# Stepwise changes to a nanobody against a RelE/ParE family toxin

The target was a type II toxin-antitoxin system RelE/ParE family toxin from Coriobacteriales.

Target sequence: MAYSIQQTQGFSDQLEDTVDYILTTLHSPQAARSLLDAYEQTLRLIKQSPTWLPVDQAASARFDTVIYKVSVRSYLLRYWVDEASSTVHLISFRHQSRDYTTFMDHDAADEN

Starting nanobody: QVQLQESGGGLVQAGGSLRLSCAASGGIFRDLSPAWFRQAPGKAREFAAGINLQLGTIDYEDSVKGRFTISRDNAKNTMYLQMNSLKPEDTAVYYCAAVYYERIDDGGGYTNTIYWGKGTQVTVSS

Computed backbone of the complex, before any changes:
């Protein structure tokens, strides 16, 4: 059974900002394409087996819901799963070197 | 560095059984959430069965539920896939996978790397 994917506005902005940075500051369209290919492959994996992938235990405990975390190149993608609607909600896409405190203080807390 | 090696593939008649093994080195299955994926000819590699050790849950793809069983033997550092009531549509290359989850990052490095084996062929004939 396939899950549908929904992106929060924050996730969409983070992904767009990442791609724009690679294109405009690093001047590397090949790296941007590689990232987007890896991202699409990761989404296929998530849709098949969303609950097999690693759990971010600290985030899960803090926000009282299971939050999953998976790598896409040097970036961490976080999501949660609504089983009632068979929907995966993508909530964070951040570089692993800047990730933990920013996610806890911003991405997971910023629900609207 | 975790390395995964599958074994136990082969040719089997429909209705038969086969047990695949996956041995790990450079890591231990006690610390790894294991899974089996498979790739049928001309198709993308797809999830078949997996264990999430953090949640204590086991998931199976719908077409294998009740026929396949994933298990671990931590003493042998080995994961298994017991496949019963095999059908021709189960013909595929089967890949052992494992995701190494580290403790919650408290300022050090952290990775959610998925490790893959080389695959083992399972062919189910009529």
């Amino acid at each position: 059974m396939a899950y549908s994917i929904q992106q929060t506005q924050g996730f969409s902005d983070q992904l767009e900002d990442t791609v724009d940075y690679i294109l405009t500051t690093l001047h590397s369209p090949q790296a941007a394409r590689s990232l987007l290919d890896a991202y699409e492959q990761t989404l296929r994996l998530i849709k098949q087996s969303p609950t097999w992938l690693p759990v971010d235990q600290a985030a899960s405990a803090r926000f009282d819901t299971v939050i999953y975390k998976v790598s896409v190149r040097s970036y961490l993608l976080r999501y949660w799963v609504d089983e009632a609607s068979s929907t995966v909600h993508l909530i964070s896409f951040r570089h692993q070197s800047r990730d933990y405190t920013t996610f806890m203080d911003h991405d997971a807390a910023d629900e609207n | 560095q975790v390395q995964l090696q599958e074994s136990g593939g082969g040719l089997v008649q429909a209705g038969g059984s086969l047990r695949l093994s996956c041995a790990a080195s450079g890591g231990i299955f006690r610390d790894l959430s294991p899974a089996w994926f498979r790739q049928a000819p001309g198709k993308a590699r797809e999830f078949a069965a997996g264990i999430n050790l953090q949640l204590g849950t086991i998931d199976y793809e719908d077409s294998v539920k009740g026929r396949f069983t994933i298990s671990r033997d931590n003493a042998k550092n080995t994961m298994y896939l017991q496949m019963n009531s095999l059908k021709p549509e189960d013909t595929a290359v089967y890949y052992c996978a494992a995701v190494y989850y580290e403790r919650i990052d408290d300022g050090g490095g952290y990775t959610n790397t998925i490790y893959w084996g080389k695959g083992t062929q399972v062919t189910v004939s009529s």

Numbering runs sequentially along each chain, without an antibody scheme. Every structure and every effect on binding was a computational prediction, not a measurement.

The starting design sat around target Trp52. Binder Ala35, Phe37, Phe47, Asn52 and Val99 packed against it, and the backbones of binder Ser33, Pro34 and Ile51 hydrogen-bonded to it. In CDR2, Asn52 bonded to the target backbone from Thr51 to Leu53, Asp59 bonded to target Thr51, and Leu55 lay against target Val55 and Tyr68. CDR3 reached target Pro54 and Lys69. Each mutant was compared with its parent, the best design up to that point.

## Mutant 1

N52R, D59F, N112P and I114L left the nanobody a far weaker predicted binder. It could not be placed reliably on the target. Arginine probably fitted poorly where the compact Asn52 had bonded to the target backbone, and phenylalanine could not replace Asp59's bond to target Thr51, though neither change was isolated.

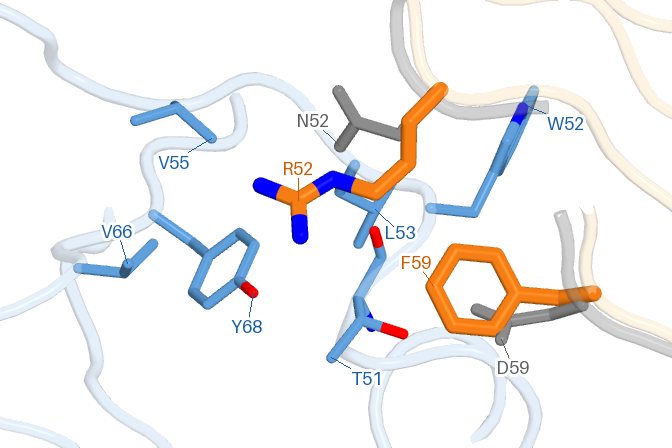
N52R and D59F laid onto the parent's pose near target Thr51, Trp52 and Leu53, with old side chains gray, new ones orange and target residues blue. These views use one predicted model apiece and draw its polar contacts as dashes; a bond that most other predictions lack is treated as absent in the text.

## Mutant 2

Judged against the parent, the S33D and A35P mutant's modelled hold was far looser. No dependable pose emerged. Both original residues had met target Trp52, so a charge and a backbone-constraining proline may have disturbed the site that received its ring.

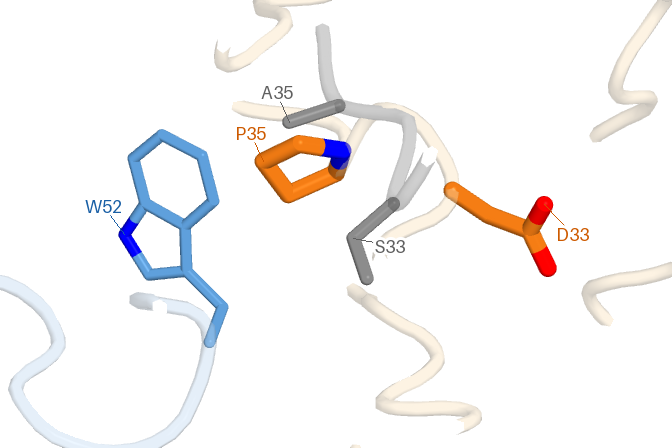
A35P and S33D beside target Trp52.

## Mutant 3

I51P with N52D was predicted to reduce affinity sharply. The complex was too uncertain to read. Proline lacks a backbone NH and aspartate lacks asparagine's donor amide, so the pair plausibly undid CDR2's hydrogen bonding around target Trp52.

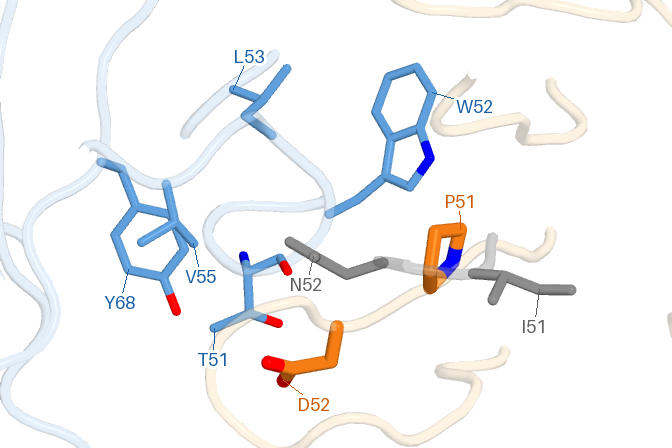
N52D and I51P laid onto the parent's pose near target Thr51, Trp52 and Leu53.

## Mutant 4

Computed binding after S33G and L55P was greatly reduced. Binder Gly33 kept the backbone bond to target Trp52, but Pro55 lost target Tyr68 and only grazed target Val55, which binder Gln54 also released. New bonds from CDR3 to target Ser71 apparently could not compensate.

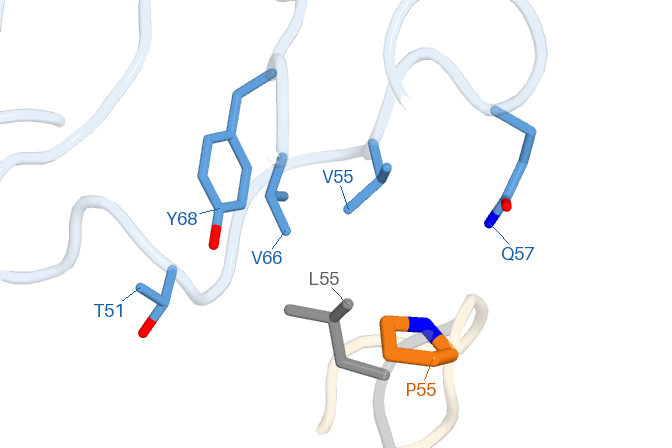
L55P near target Val55 and Tyr68.

## Mutant 5

A35L, D59E, Y101R and Y110K made for a much weaker binder in the prediction. With no trustworthy pose, the cause stayed open. Leucine may have crowded target Trp52, or the longer glutamate may have missed the bond to target Thr51.

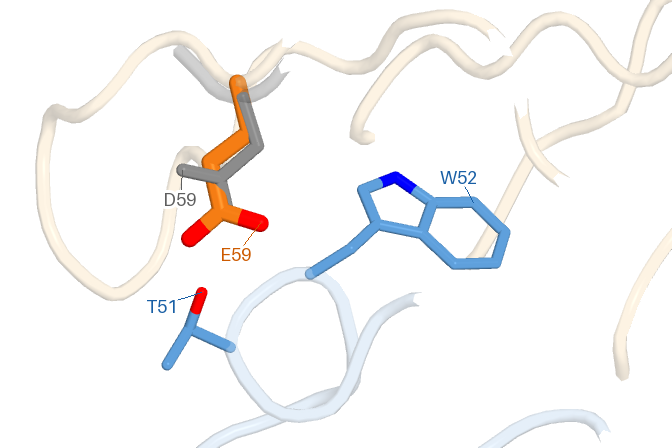
D59E laid onto the parent's pose beside target Thr51 and Trp52.

## Mutant 6

With P34L, T57S, I104V and I114L, the predicted hold was looser than the parent's. Binder positions 34, 51 and 52 lost their hydrogen bonds to target Trp52, while the other changed residues made little contact before or after. The rigid Pro34 may have helped shape the binder there.

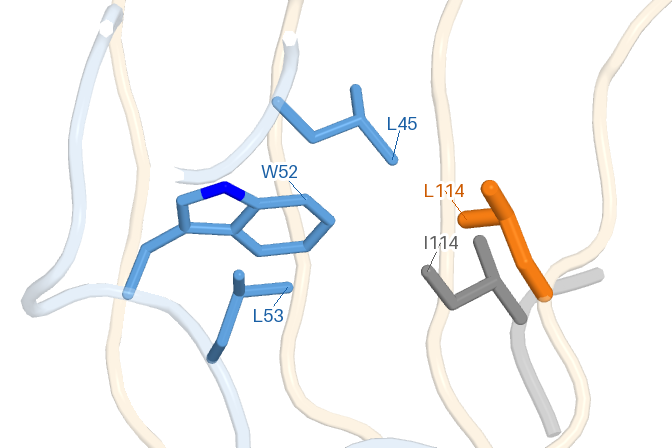
I114L near target Leu45, Trp52 and Leu53.

## Mutant 7

F29D with G109Y was predicted to enhance affinity, and this mutant became the parent. Binder Gly109 had made no lasting contact, whereas Tyr109 rested against target Gln96. The ring's added surface may have helped, but F29D, though out of contact before and after, could not be ruled out.

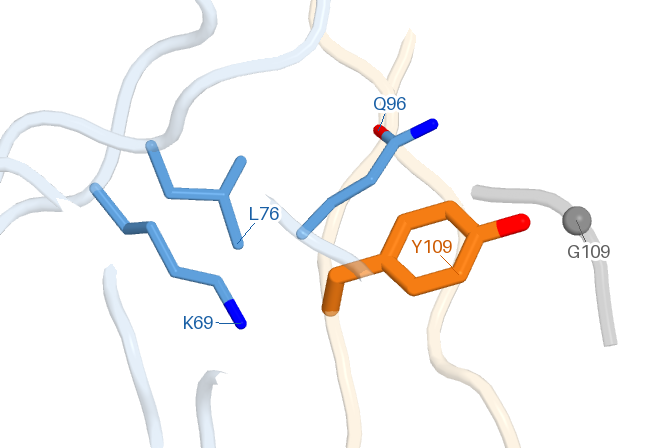
G109Y near target Lys69, Leu76 and Gln96, with the old binder laid onto the new pose.

## Mutant 8

Predicted binding improved after D31L, R103P, D106G and N112Y, and all four were carried forward. Binder Asn112 had by now touched target Pro54 and Val70 and bonded through its backbone to target Ser71. Tyr112 hydrogen-bonded to target Lys69, packed against target Lys69, Val70 and Leu76, and added a backbone-to-backbone bond with target Ser71. Tyrosine suits such a patch, offering a ring for the aliphatic surfaces and a hydroxyl for the amine.

The other three positions stayed out of contact but may have reshaped their loops. Binder Leu32 and Ser33 gained contacts with target Pro54 and Trp52, respectively. Binder Ile51 and Asn52 lost their bonds to target Trp52, so those losses alone probably did not explain mutant 6.

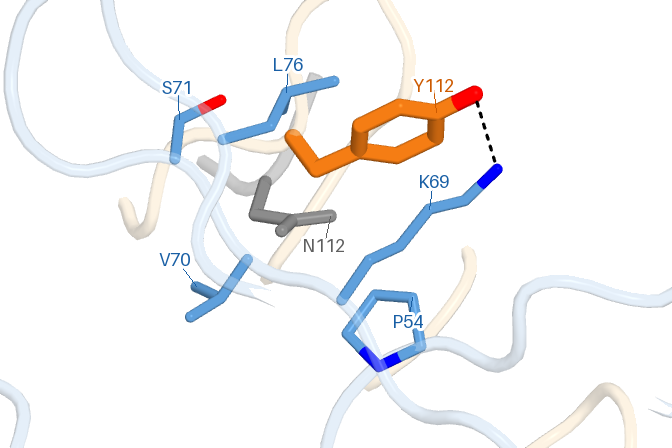
N112Y among target Pro54, Lys69, Val70, Ser71 and Leu76.

## Mutant 9

Y109G and I114L left an about equally good predicted binder, and the parent was kept. Gly109 gave up contact with target Ser97, Leu114 drew away from target Leu53 and Val70, and binder Tyr112 also left target Val70. These contacts seemed dispensable in this background.

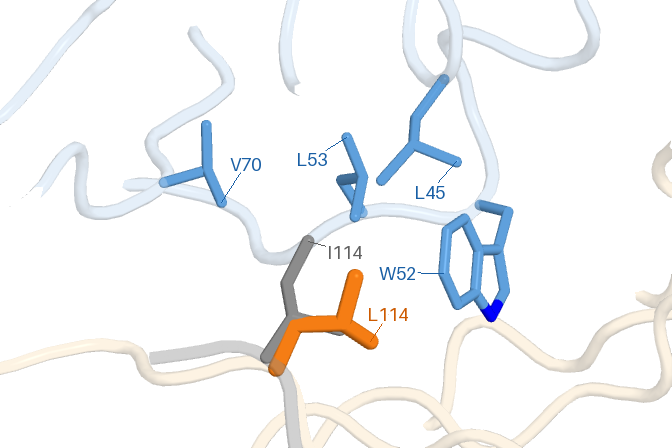
I114L near target Leu45, Trp52, Leu53 and Val70.

## Mutant 10

Against the parent, the A35M, N52Q, L55V and I104Q mutant's computed hold was much looser. No convincing placement was found. Longer side chains at binder positions 35 and 52 may have overfilled the space around target Trp52, and valine may have fallen short of target Tyr68.

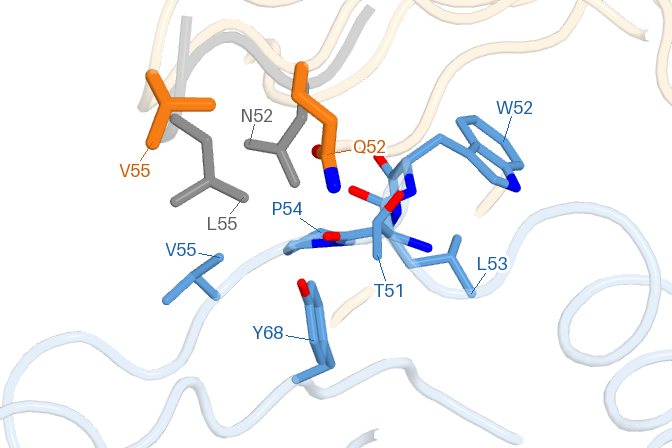
N52Q and L55V laid onto the parent's pose near target Trp52, Val55 and Tyr68.

## Mutant 11

Together, S33D, P34Y, V99Y and Y112W were predicted to cut affinity severely. Binder Asp33 lost serine's bond to the backbone of target Trp52. Trp112 still packed against target Lys69 but lost the hydrogen bond to it and the backbone pairing with target Ser71. Although Tyr99 added contact with target Leu53, bulk seemed a poor trade for these polar links.

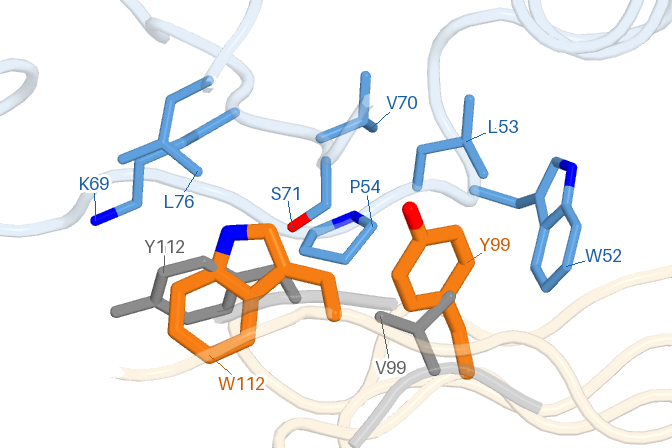
Y112W and V99Y near target Trp52, Leu53, Lys69 and Ser71.

## Mutant 12

Modelled binding after S33Y, Q54M, Y112Q and I114V fell steeply, and the pose was unreliable. The changes replaced side chains that had hydrogen-bonded to target Trp52, Val55 and Lys69, so several anchors may have failed at once.

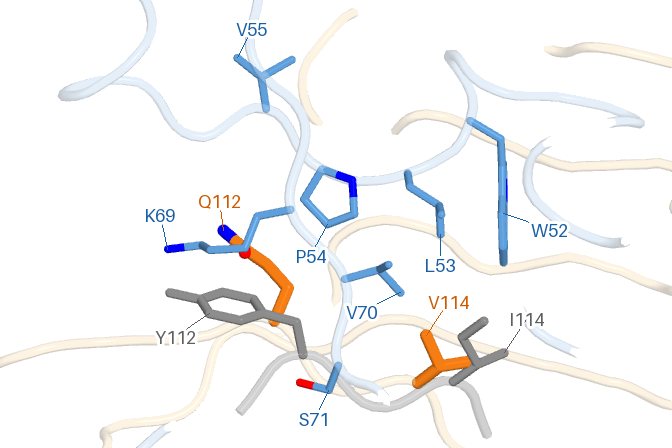
Y112Q and I114V near target Leu53, Lys69, Val70 and Ser71.

## Mutant 13

L55V and Y112F gave a far weaker predicted binder. Phe112 stayed against target Lys69 and Leu76 but, lacking the hydroxyl, made no bond to the lysine. The shorter binder Val55 lost target Tyr68 and scarcely reached target Val55. Either seemingly conservative change could have been responsible.

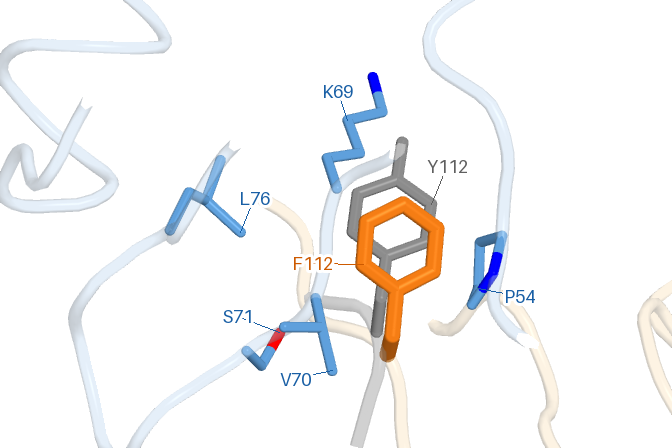
Y112F near target Pro54, Lys69 and Leu76.

## Mutant 14

The T111P and Y112L mutant's expected hold was looser than the parent's. Leu112 touched target Pro54, Lys69 and Val70, but lost target Leu76, the lysine hydrogen bond and the backbone pairing with target Ser71. Binder Pro111 met target Gln96 as binder Ile104 left it. The missing tyrosine was again a plausible cause.

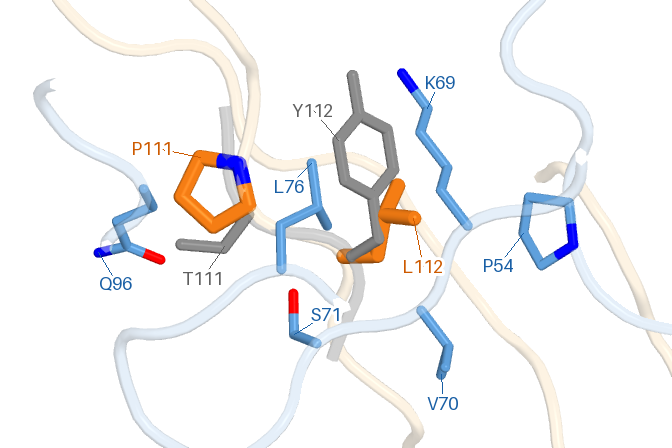
Y112L and T111P near target Lys69, Ser71, Leu76 and Gln96.

## Mutant 15

S33A, T57N, V99I and Y109E were computed to lower affinity. Ala33 and Ile99 preserved the packing against target Trp52, Asn57 gained a bond to the backbone of target Thr51, and Glu109 touched target Gln96. The loss of binder Ser33's hydrogen bond, and of Tyr112's backbone pairing with target Ser71, may have outweighed the gains.

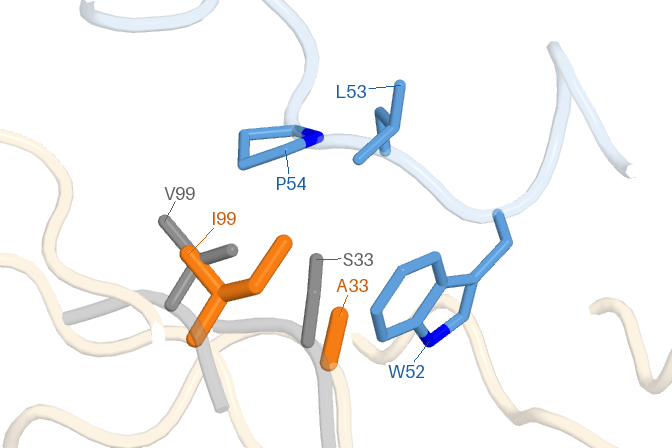
V99I and S33A beside target Trp52, Leu53 and Pro54.

## Mutant 16

Predicted binding was reduced after L32R, I51V, L55F and Y109N. Arg32 only brushed target Pro54, Phe55 exchanged target Tyr68 for target Val66, and Asn109 made only faint contacts. Binder Asn52 and Val99 stopped packing against target Trp52, and Asp59 lost its bond to target Thr51, suggesting that the core had shifted.

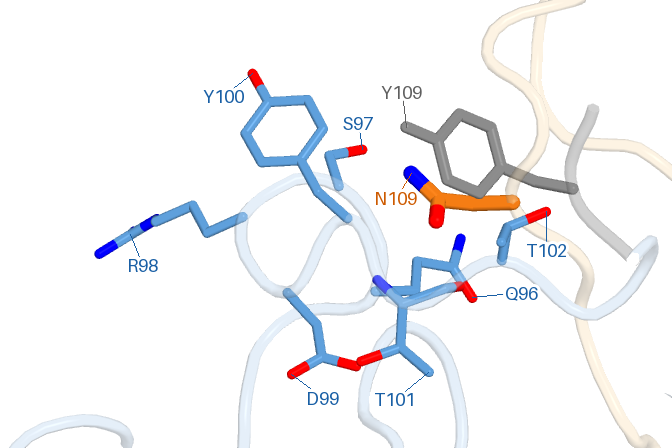
Y109N near target Gln96, Ser97 and Tyr100.

## Mutant 17

T111S and I114V left the nanobody about as good a predicted binder as the parent, which was retained. Binder position 111 remained marginal. Val114 touched target Leu45 in place of target Leu53 and Val70, again suggesting that this position tolerated different aliphatic side chains.

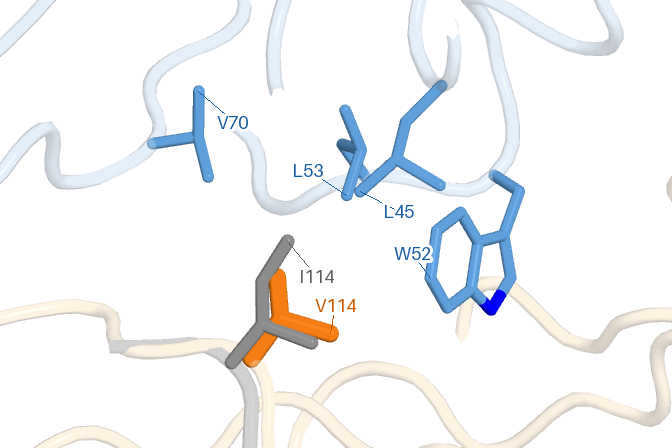
I114V near target Leu45, Leu53 and Val70.

## What this target wants from a binder

The best design was mutant 8, carrying F29D, D31L, R103P, D106G, G109Y and N112Y. It was predicted to bind far better than the start, with a confidently modelled interface.

Final sequence: QVQLQESGGGLVQAGGSLRLSCAASGGIDRLLSPAWFRQAPGKAREFAAGINLQLGTIDYEDSVKGRFTISRDNAKNTMYLQMNSLKPEDTAVYYCAAVYYEPIDGGGYYTYTIYWGKGTQVTVSS

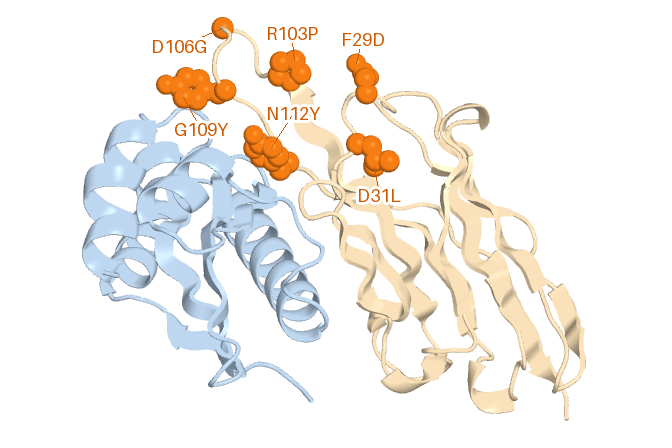
The final complex, with the target pale blue, the binder pale orange and side chains that differ from the start as orange spheres.

The predictions favored a close fit around target Trp52, built from the binder's small Ala35, aromatic Phe37 and Phe47, and aliphatic Val99. Around it they favored polar Ser33, Asn52, Gln54 and Asp59, bonding along target Thr51 to Val55, largely to its backbone. They also favored leucine at binder position 55, spanning target Val55 and Tyr68, and tyrosine at 112, combining packing with a bond to target Lys69.

Binder positions 109, 111 and 114 tolerated some variation. The predictions disfavored mutants that enlarged binder Ala35, put proline at 35, 51 or 55, or replaced binder Ser33, Pro34, Asn52, Leu55 or Tyr112. Because every mutant combined changes, these single-position preferences remain inferences.